Student: The target is a fimbrial protein from Enterobacteriaceae, possibly a single domain of it: MRITVFLLTFLSFLSDLWAVDIPINITGTIIIPPCQINNSNPVDVDFGNIRVSELDTKEHIKVVSFPVYCPYHQGEAYVKMTGQSMTGKDNVLATNIDGLGIELYQGGEGTGNHLILGSGSSGYGYEVINALSEKNVERTTFTFTAKIYKAEGVTINSGEFSASALINIVYL

The starting design is a 74-residue minibinder: SENIYLEIYLYRKEIYEVLEDGSRRRLDVDGFKIVESWEEGRRRFAIVRFRLDGRWFRLLLDIRERRIVEAEEI

This is the structural model for those sequences.
Amino acid sequence: MRITVFLLTFLSFLSDLWAVDIPINITGTIIIPPCQINNSNPVDVDFGNIRVSELDTKEHIKVVSFPVYCPYHQGEAYVKMTGQSMTGKDNVLATNIDGLGIELYQGGEGTGNHLILGSGSSGYGYEVINALSEKNVERTTFTFTAKIYKAEGVTINSGEFSASALINIVYL
Amino acid sequence: SENIYLEIYLYRKEIYEVLEDGSRRRLDVDGFKIVESWEEGRRRFAIVRFRLDGRWFRLLLDIRERRIVEAEEI
């Protein structure tokens, strides 16, 4: 009687051993292509000659548009513009001339939506509000407004000025 | 138990295994399909299905965070 009960119990444990699952833990990341900017060409903005005396009395504005190609275009569009901002100014790109910057806005002239520099809390920049002519399409146009900014109380030296930024557009 | 780290090129339908030395190996998958996608608040999710080595897998993806949330063999 003891041997028979022991054998039956042992066979039950052997059955469990024959049915062992080997777990596989799968983790990872997802790669979604960003938008292609201006056919992979630089976007150049030229303000021409600006008189130092006119920095306070006239607006110096350029509206800039370029094509974007977004193989993935579902969800929310984000624009990440990376460059040195002027201290305390999150939408003003610093130039090589102290006190002189480029104030950036989404879309055409007079829209008022800031084009904020940096990665934002998302790491992908900030939501596109009105900078894209059409959202959630494969091919469209990105538009921003660049306005010369002069810090108050700073004497601006004459000379060539320049600034640069990187732009990336993705859908999330 | 085995830990597998993937890089999924969602719209190219390509999957790479990332090995411990950082090298990548393309997996021979077929039947890759985005079965479903939806939004919950500010988050976007997708379910993908594919076959690897005769075995079917279903993955829940967090598109906003670019992460695999859950994986199961089906």

How does it sit on the target?

Tutor: Every structure and binding outcome here is computed, not measured. The binder's first strand pairs through backbone hydrogen bonds with the target's stretch from P23 to I31, and its seventh strand pairs with target G28 and I30. Binder I4, L6, L10 and L61 cover the target's I24, I26 and I30, while the loop carrying binder I63 and R64 reaches target L172.

Student: Would you classify the binder change V69→L as affinity-enhancing, affinity-reducing or neutral?

Tutor: Neutral, by prediction. Position 69 is on the seventh strand, and neither valine nor leucine makes a lasting contact with the target. The starting design remains the current lead.

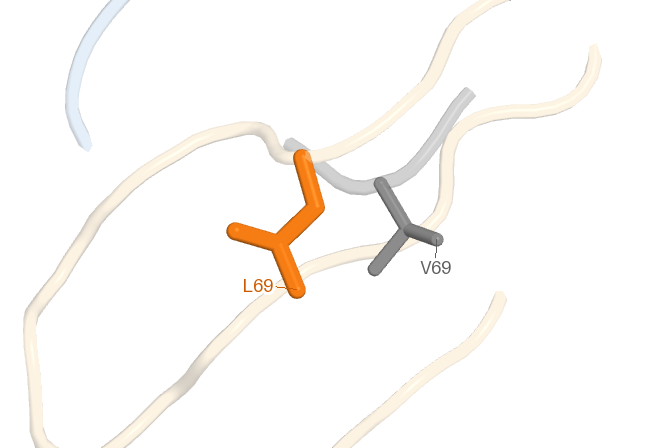
V69→L, with the old side chain gray and the new one orange; target residues, blue in these close-ups, are too distant to appear. Only one of the repeated predictions is pictured each time, with dashes for its possible hydrogen bonds; a bond that most other predictions lack is treated as absent in the text.

Student: Tell me whether Y5→E leaves binding better or worse than in the current lead.

Tutor: Neither; predicted binding looks about equal. On the first strand, the tyrosine lies against target T27 and G28, which glutamate only grazes. The ring's packing seems dispensable here, but the change earns no place in the lead.

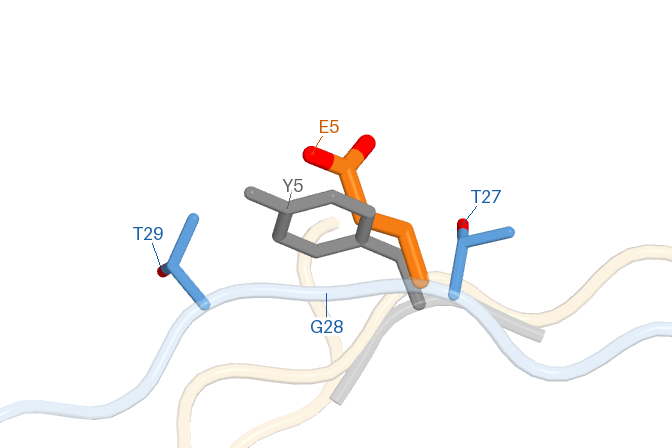
Y5→E beside target T27, G28 and T29.

Student: Can N3→S/R42→K out-bind the current lead?

Tutor: No, it ties in the prediction. The shorter serine loses the first strand's hydrogen bond to target N25. Loop residue 42, which skimmed target Y78, now forms a salt bridge with target E127. Loss and gain may cancel, or both may matter little. Neither change is kept.

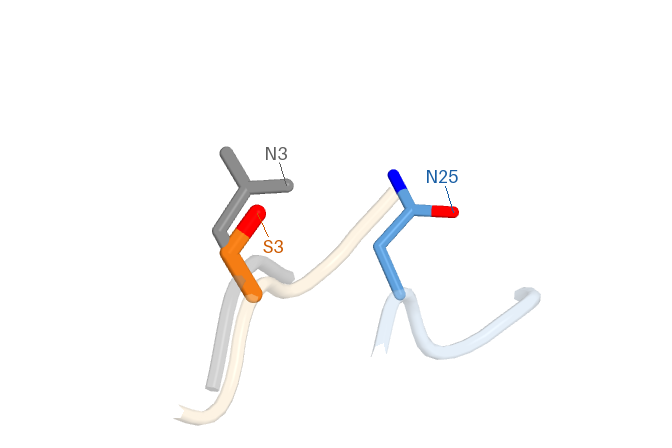
N3→S beside target N25.

Student: With R44→H, would you call the result a stronger or weaker binder?

Tutor: Neither; it is predicted to be comparable. This fifth-strand arginine rests on target G75, whereas histidine lies against target L172 and hydrogen-bonds to its backbone. That looks like an even exchange, and R44 stays.

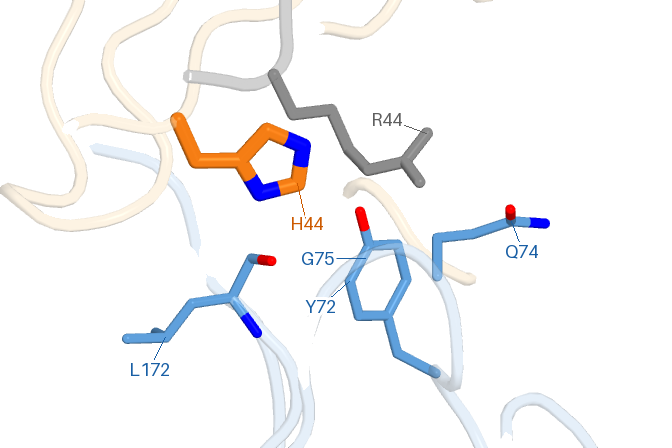
R44→H near target Y72, Q74, G75 and L172.

Student: Does the binder bind better with R66→F?

Tutor: Yes, far better in the prediction. This seventh-strand residue keeps its backbone pairing with target I30, adds a backbone hydrogen bond to target T29, and shifts its packing from target I30 and I32 to L172. Nearby, binder L10 and R44 engage target Y72, and binder Y11 reaches target P71. An uncharged ring plausibly suits these greasy surroundings, though the neighbors' adjustments may contribute too. This becomes the current lead.

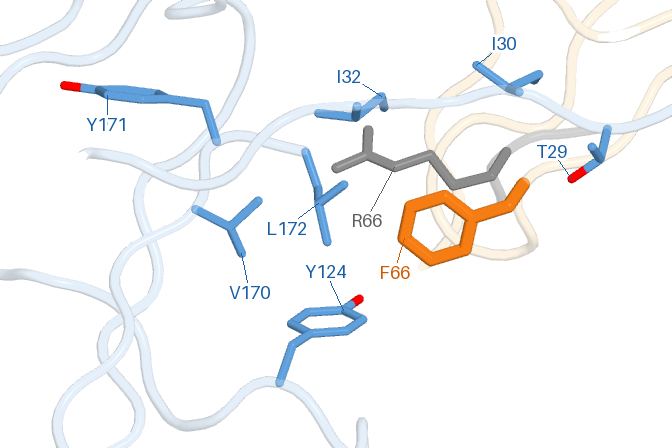
R66→F among target T29, I30, I32, Y124 and L172.

Student: Compared with the current lead, has binding improved with I34→E/E73→V?

Tutor: Yes, predicted binding has improved. On the fourth strand, isoleucine only brushes target Q74, while glutamate hydrogen-bonds to target Y72. Position 73, on the seventh strand, has no stable contact either way. Binder Y11 also settles against target Y72, and binder R42 bonds to target S121. A carboxylate is a good partner for tyrosine, but the changes arrive together, so neither can claim the gain. Both enter the lead.

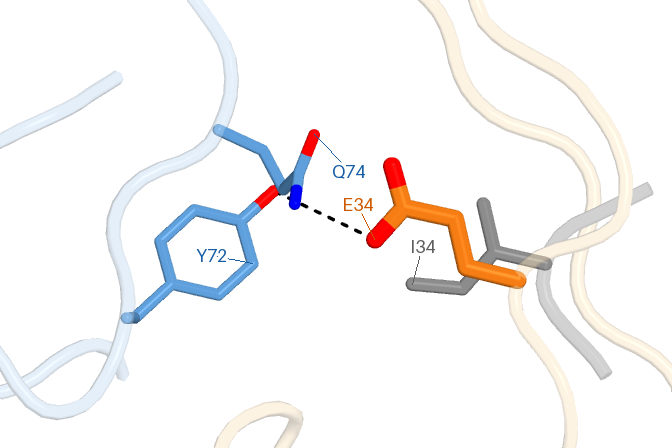
I34→E near target Y72 and Q74.

Student: How would you classify the effect of Y11→L/F66→R on affinity?

Tutor: As neutral in the model. Leucine at loop position 11 keeps contact with target P33 and P71 but leaves Y72. Arginine at 66 keeps the backbone bonds but leaves target L172. Binder L10 gains backbone pairing with target I31, while binder E34 loses its bond to Y72. Undoing R66→F therefore costs little in this setting; perhaps the leucine compensates, or the earlier gain depends on more than the ring. The lead keeps Y11 and F66.

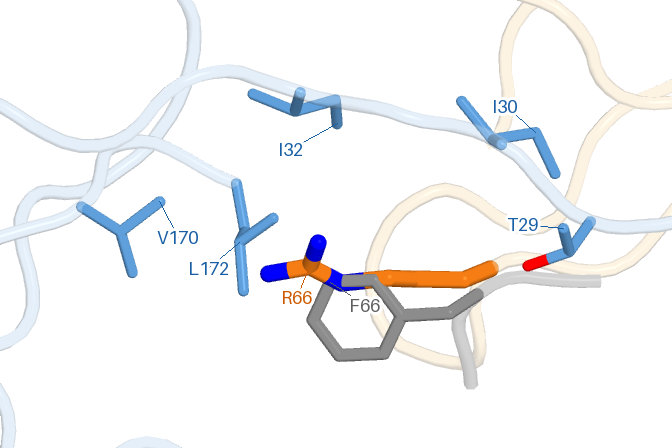
F66→R near target T29, I30, I32 and L172.

Student: Does V35→L leave binding better or worse?

Tutor: Neither; the predictions are about level. This fourth-strand position has no consistent target contact with either side chain, so the lead stands.

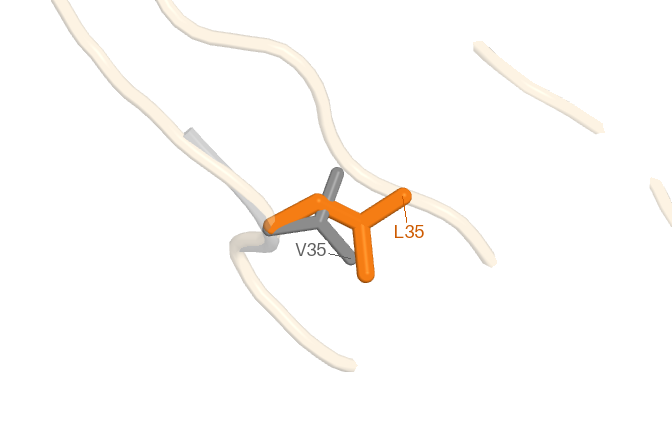
V35→L, with no target residue close enough to draw.

Student: Can L61→I/I63→L out-bind the current lead?

Tutor: No, it is predicted to fall far short. In the lead, L61 on the sixth strand covers target I30, and I63 in the following loop meets target L172. The new design has no reliable placement on the target, so its contacts cannot explain the loss. Since leucine and isoleucine differ only in branching, shape may matter at one or both sites. The pair is dropped.

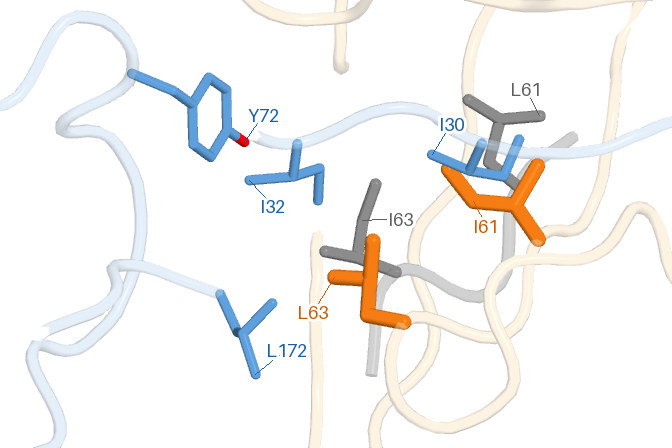
L61→I/I63→L near target I30, I32, Y72 and L172.

Student: Would Y11→L/F45→Y/V73→E make a stronger or weaker binder?

Tutor: Stronger, as modeled. L11 again sits on target P33 and P71 and gives up Y72. Neither fifth-strand position 45 nor position 73, back to its original glutamate, has a steady target contact. Binder L10 gains backbone pairing with target I31, and binder F66 reaches target Y124 while losing its pairing with I30; binder R42 lets go of target S121. Both designs introducing L11 show that L10 pairing, so a smaller neighbor may help it form, but no change is isolated. All three join the current lead.

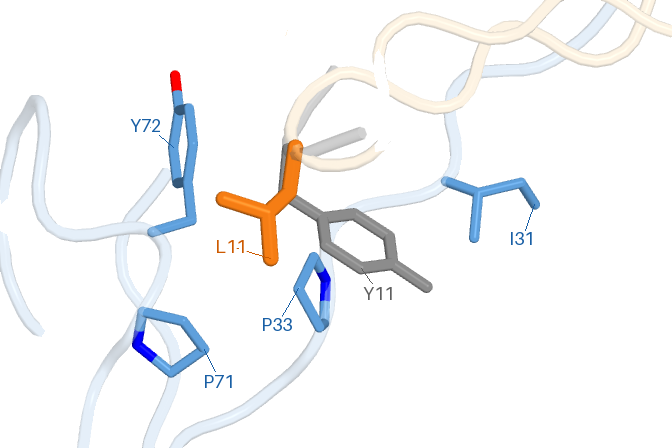
Y11→L beside target I31, P33, P71 and Y72.

Student: Does it bind better with Y5→W/L11→K?

Tutor: No, far worse by prediction. The lead's Y5 lies over target T27 and G28, and its L11 against target P33 and P71. No trustworthy pose emerges for the new design. Tryptophan might crowd the strand, or charged lysine might suit the prolines poorly, but these are guesses. The lead is unchanged.

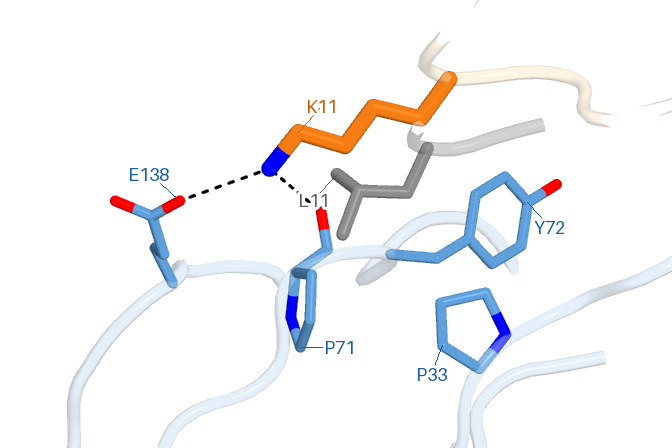
L11→K near target P33, P71, Y72 and E138.

Student: Has binding improved over the current lead with E2→N/I63→F?

Tutor: No, predicted binding has declined sharply. The lead's E2 pairs by its backbone with target P23 and N25, and its I63 touches target L172. Again the placement is too uncertain to read. Both designs altering I63 fare badly, hinting at a snug site, although each carries another change. This one is set aside.

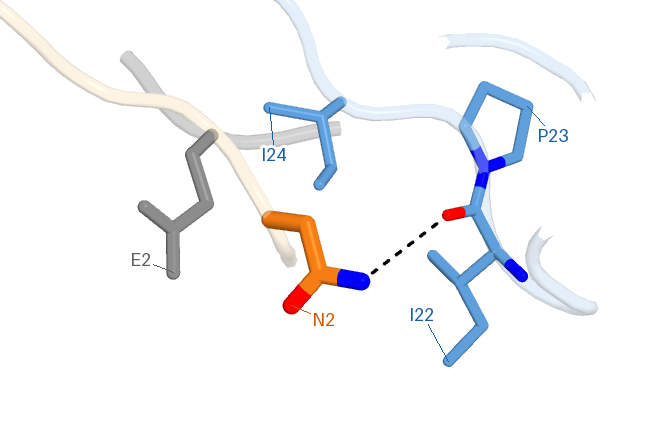
E2→N beside target I22, P23 and I24.

Student: Is E7→D/E39→F affinity-enhancing, affinity-reducing or neutral?

Tutor: Strongly affinity-reducing, in the prediction. First-strand E7 hardly meets target T29, while aspartate lies against target I31. Phenylalanine at 39, on the fourth strand, removes a negative charge near target E76 and rests on G75 and E76. That sounds favorable, so the contacts do not account for the loss. Aspartate's poor fit to strands is one possibility. Neither change is kept.

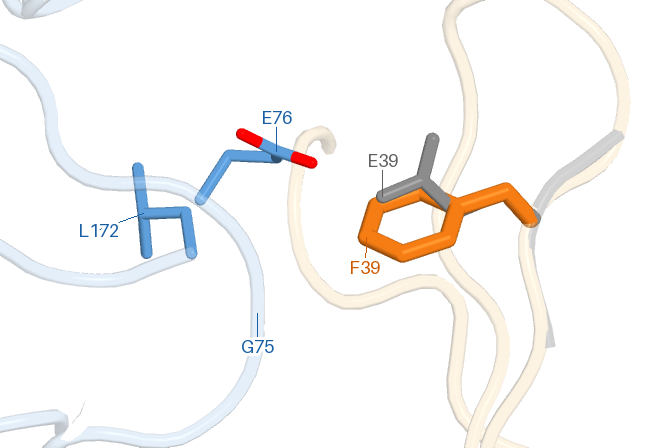
E39→F near target G75, E76 and L172.

Student: Tell me whether L10→I/F66→P/I68→E leaves binding better or worse.

Tutor: Much worse, as computed. Loop residue 10 keeps its backbone pairing but no longer covers target I30. Proline at 66 touches target T29, losing the hydrogen bond there and the packing on Y124 and L172. Glutamate at 68 leaves target G28 and only skims N25 to T27. Binder R67 and V69 now pair with target G28 and I26, suggesting the seventh strand has slipped. Proline's missing backbone NH could contribute, but the blame cannot be divided. The lead holds.

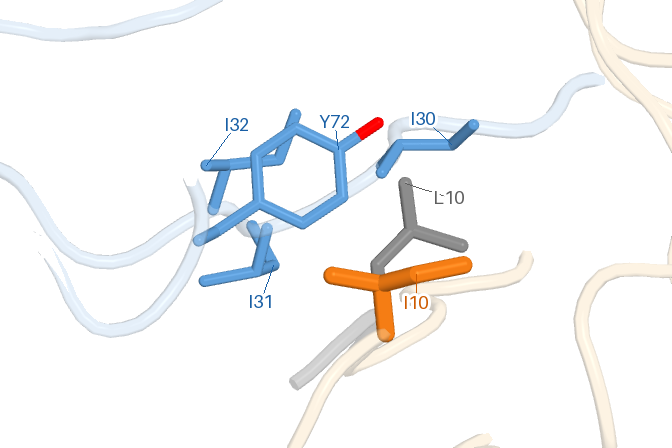
L10→I near target I30, I31, I32 and Y72, with the old binder laid onto the new pose.

Student: Can Y9→P out-bind the current lead?

Tutor: No, the model puts it far behind. This first-strand tyrosine lies on target I31, which proline scarcely reaches, and binder F66 loses its bond to target T29. Proline also constrains the backbone between binder I8 and L10, which both pair with I31. Lost packing, strand distortion or both could explain the drop. Y9 stays.

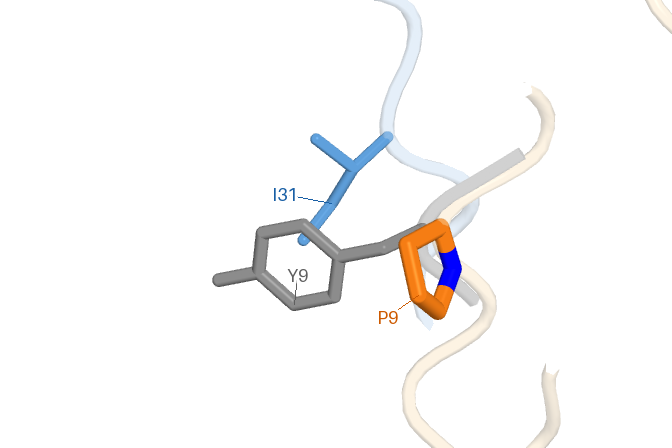
Y9→P beside target I31.

Student: Would you call Y5→D/L6→S/E39→M a stronger or weaker binder?

Tutor: A much weaker one, by prediction. Serine at 6 keeps the first strand's pairing with target T27 and T29, even adding a hydrogen bond, but stops covering target I26. D5 barely reaches target T27 and G28, and M39 only grazes target E76. Binder R64 also leaves target L172. Since the earlier Y5→E is tolerated, I suspect the lost leucine, though it is never changed alone. The design is dropped.

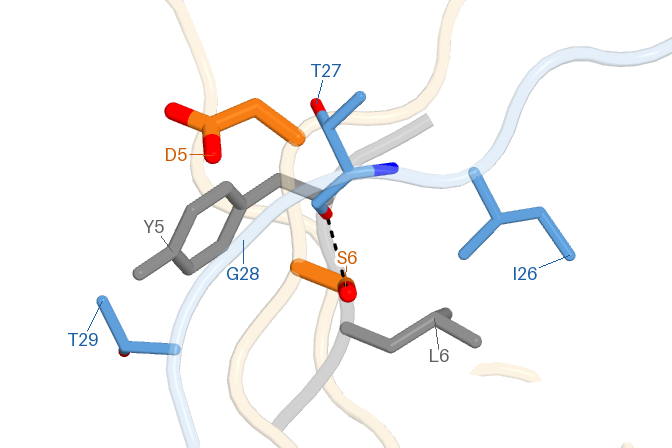
Y5→D/L6→S along target I26, T27, G28 and T29.

Student: Does it bind better with E2→N/L6→Y/L10→F?

Tutor: No, it is predicted to bind far worse. N2 loses backbone pairing with target P23, keeps it with N25, and touches I24. Y6 still covers target I26, and F10 still meets target I30, I32 and Y72. So little differs that the contacts hardly explain the decline. The rings may be too bulky, or N2, present in another poor design, may be responsible. The lead stands.

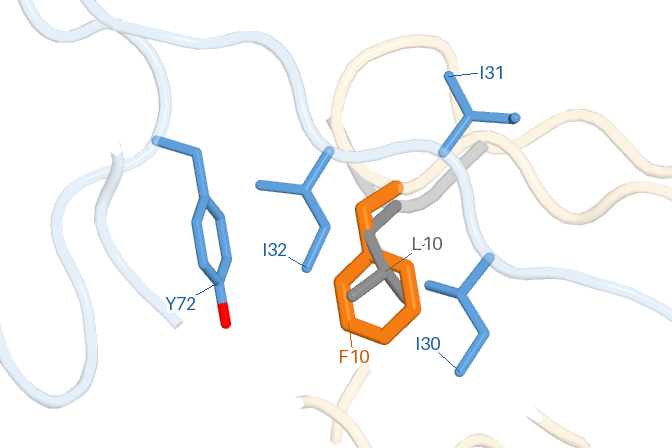
L10→F among target I30, I31, I32 and Y72.

Student: Against the current lead, has binding improved with R44→H/R64→W/F66→L?

Tutor: No, modeled binding has declined greatly. H44 loses the hydrogen bond to target Y72 and the contact with G75. Loop residue W64 still bonds to target Y78 but leaves L172, lying against S122 and Y124. L66 gives up target Y124 while gaining I30 and I32. R44→H alone is neutral in the starting design, which casts suspicion on the other changes, although the background now differs. None is kept.

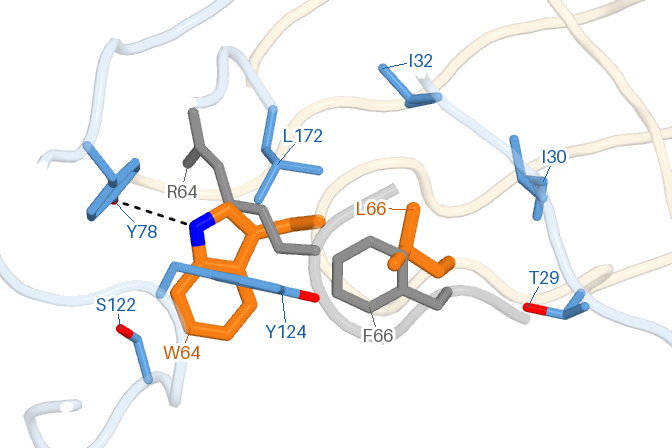
R64→W/F66→L among target T29, I30, I32, Y78, S122, Y124 and L172.

Student: Which design is best overall?

Tutor: The one carrying Y11→L/I34→E/F45→Y/R66→F, with E73 restored. It has a confidently modeled interface and is predicted to bind far better than the start: SENIYLEIYLLRKEIYEVLEDGSRRRLDVDGFKEVESWEEGRRRYAIVRFRLDGRWFRLLLDIREFRIVEAEEI

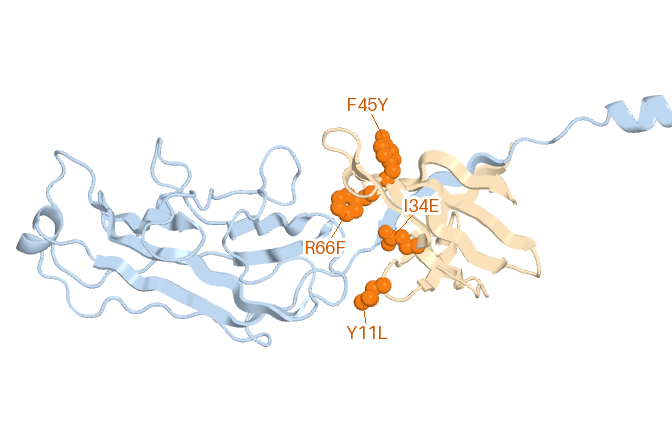
The final complex, with the target pale blue, the binder pale orange and side chains differing from the start as orange spheres.

Student: What does this target want from a binder?

Tutor: The predictions favor an unbroken strand paired with target P23 to I31, supported by aliphatic side chains: binder I4 on target I24, L6 on I26, L10 and L61 on I30, and I63 on L172. They also favor binder Y9 over target I31, leucine at 11 against the target's prolines, and arginines at 44 and 64 bonding to target Y72 and Y78. Phenylalanine at 66, near target L172 and Y124, brings the clearest single gain, though its value seems to depend on context. E34 and Y45 arrive only alongside other changes.

The predictions argue against proline in the pairing strands and, less certainly because those changes come in groups, against polar or bulky replacements for the aliphatic residues and tryptophan at 64. Conservative changes away from the interface, as at 35 and 69, make little predicted difference.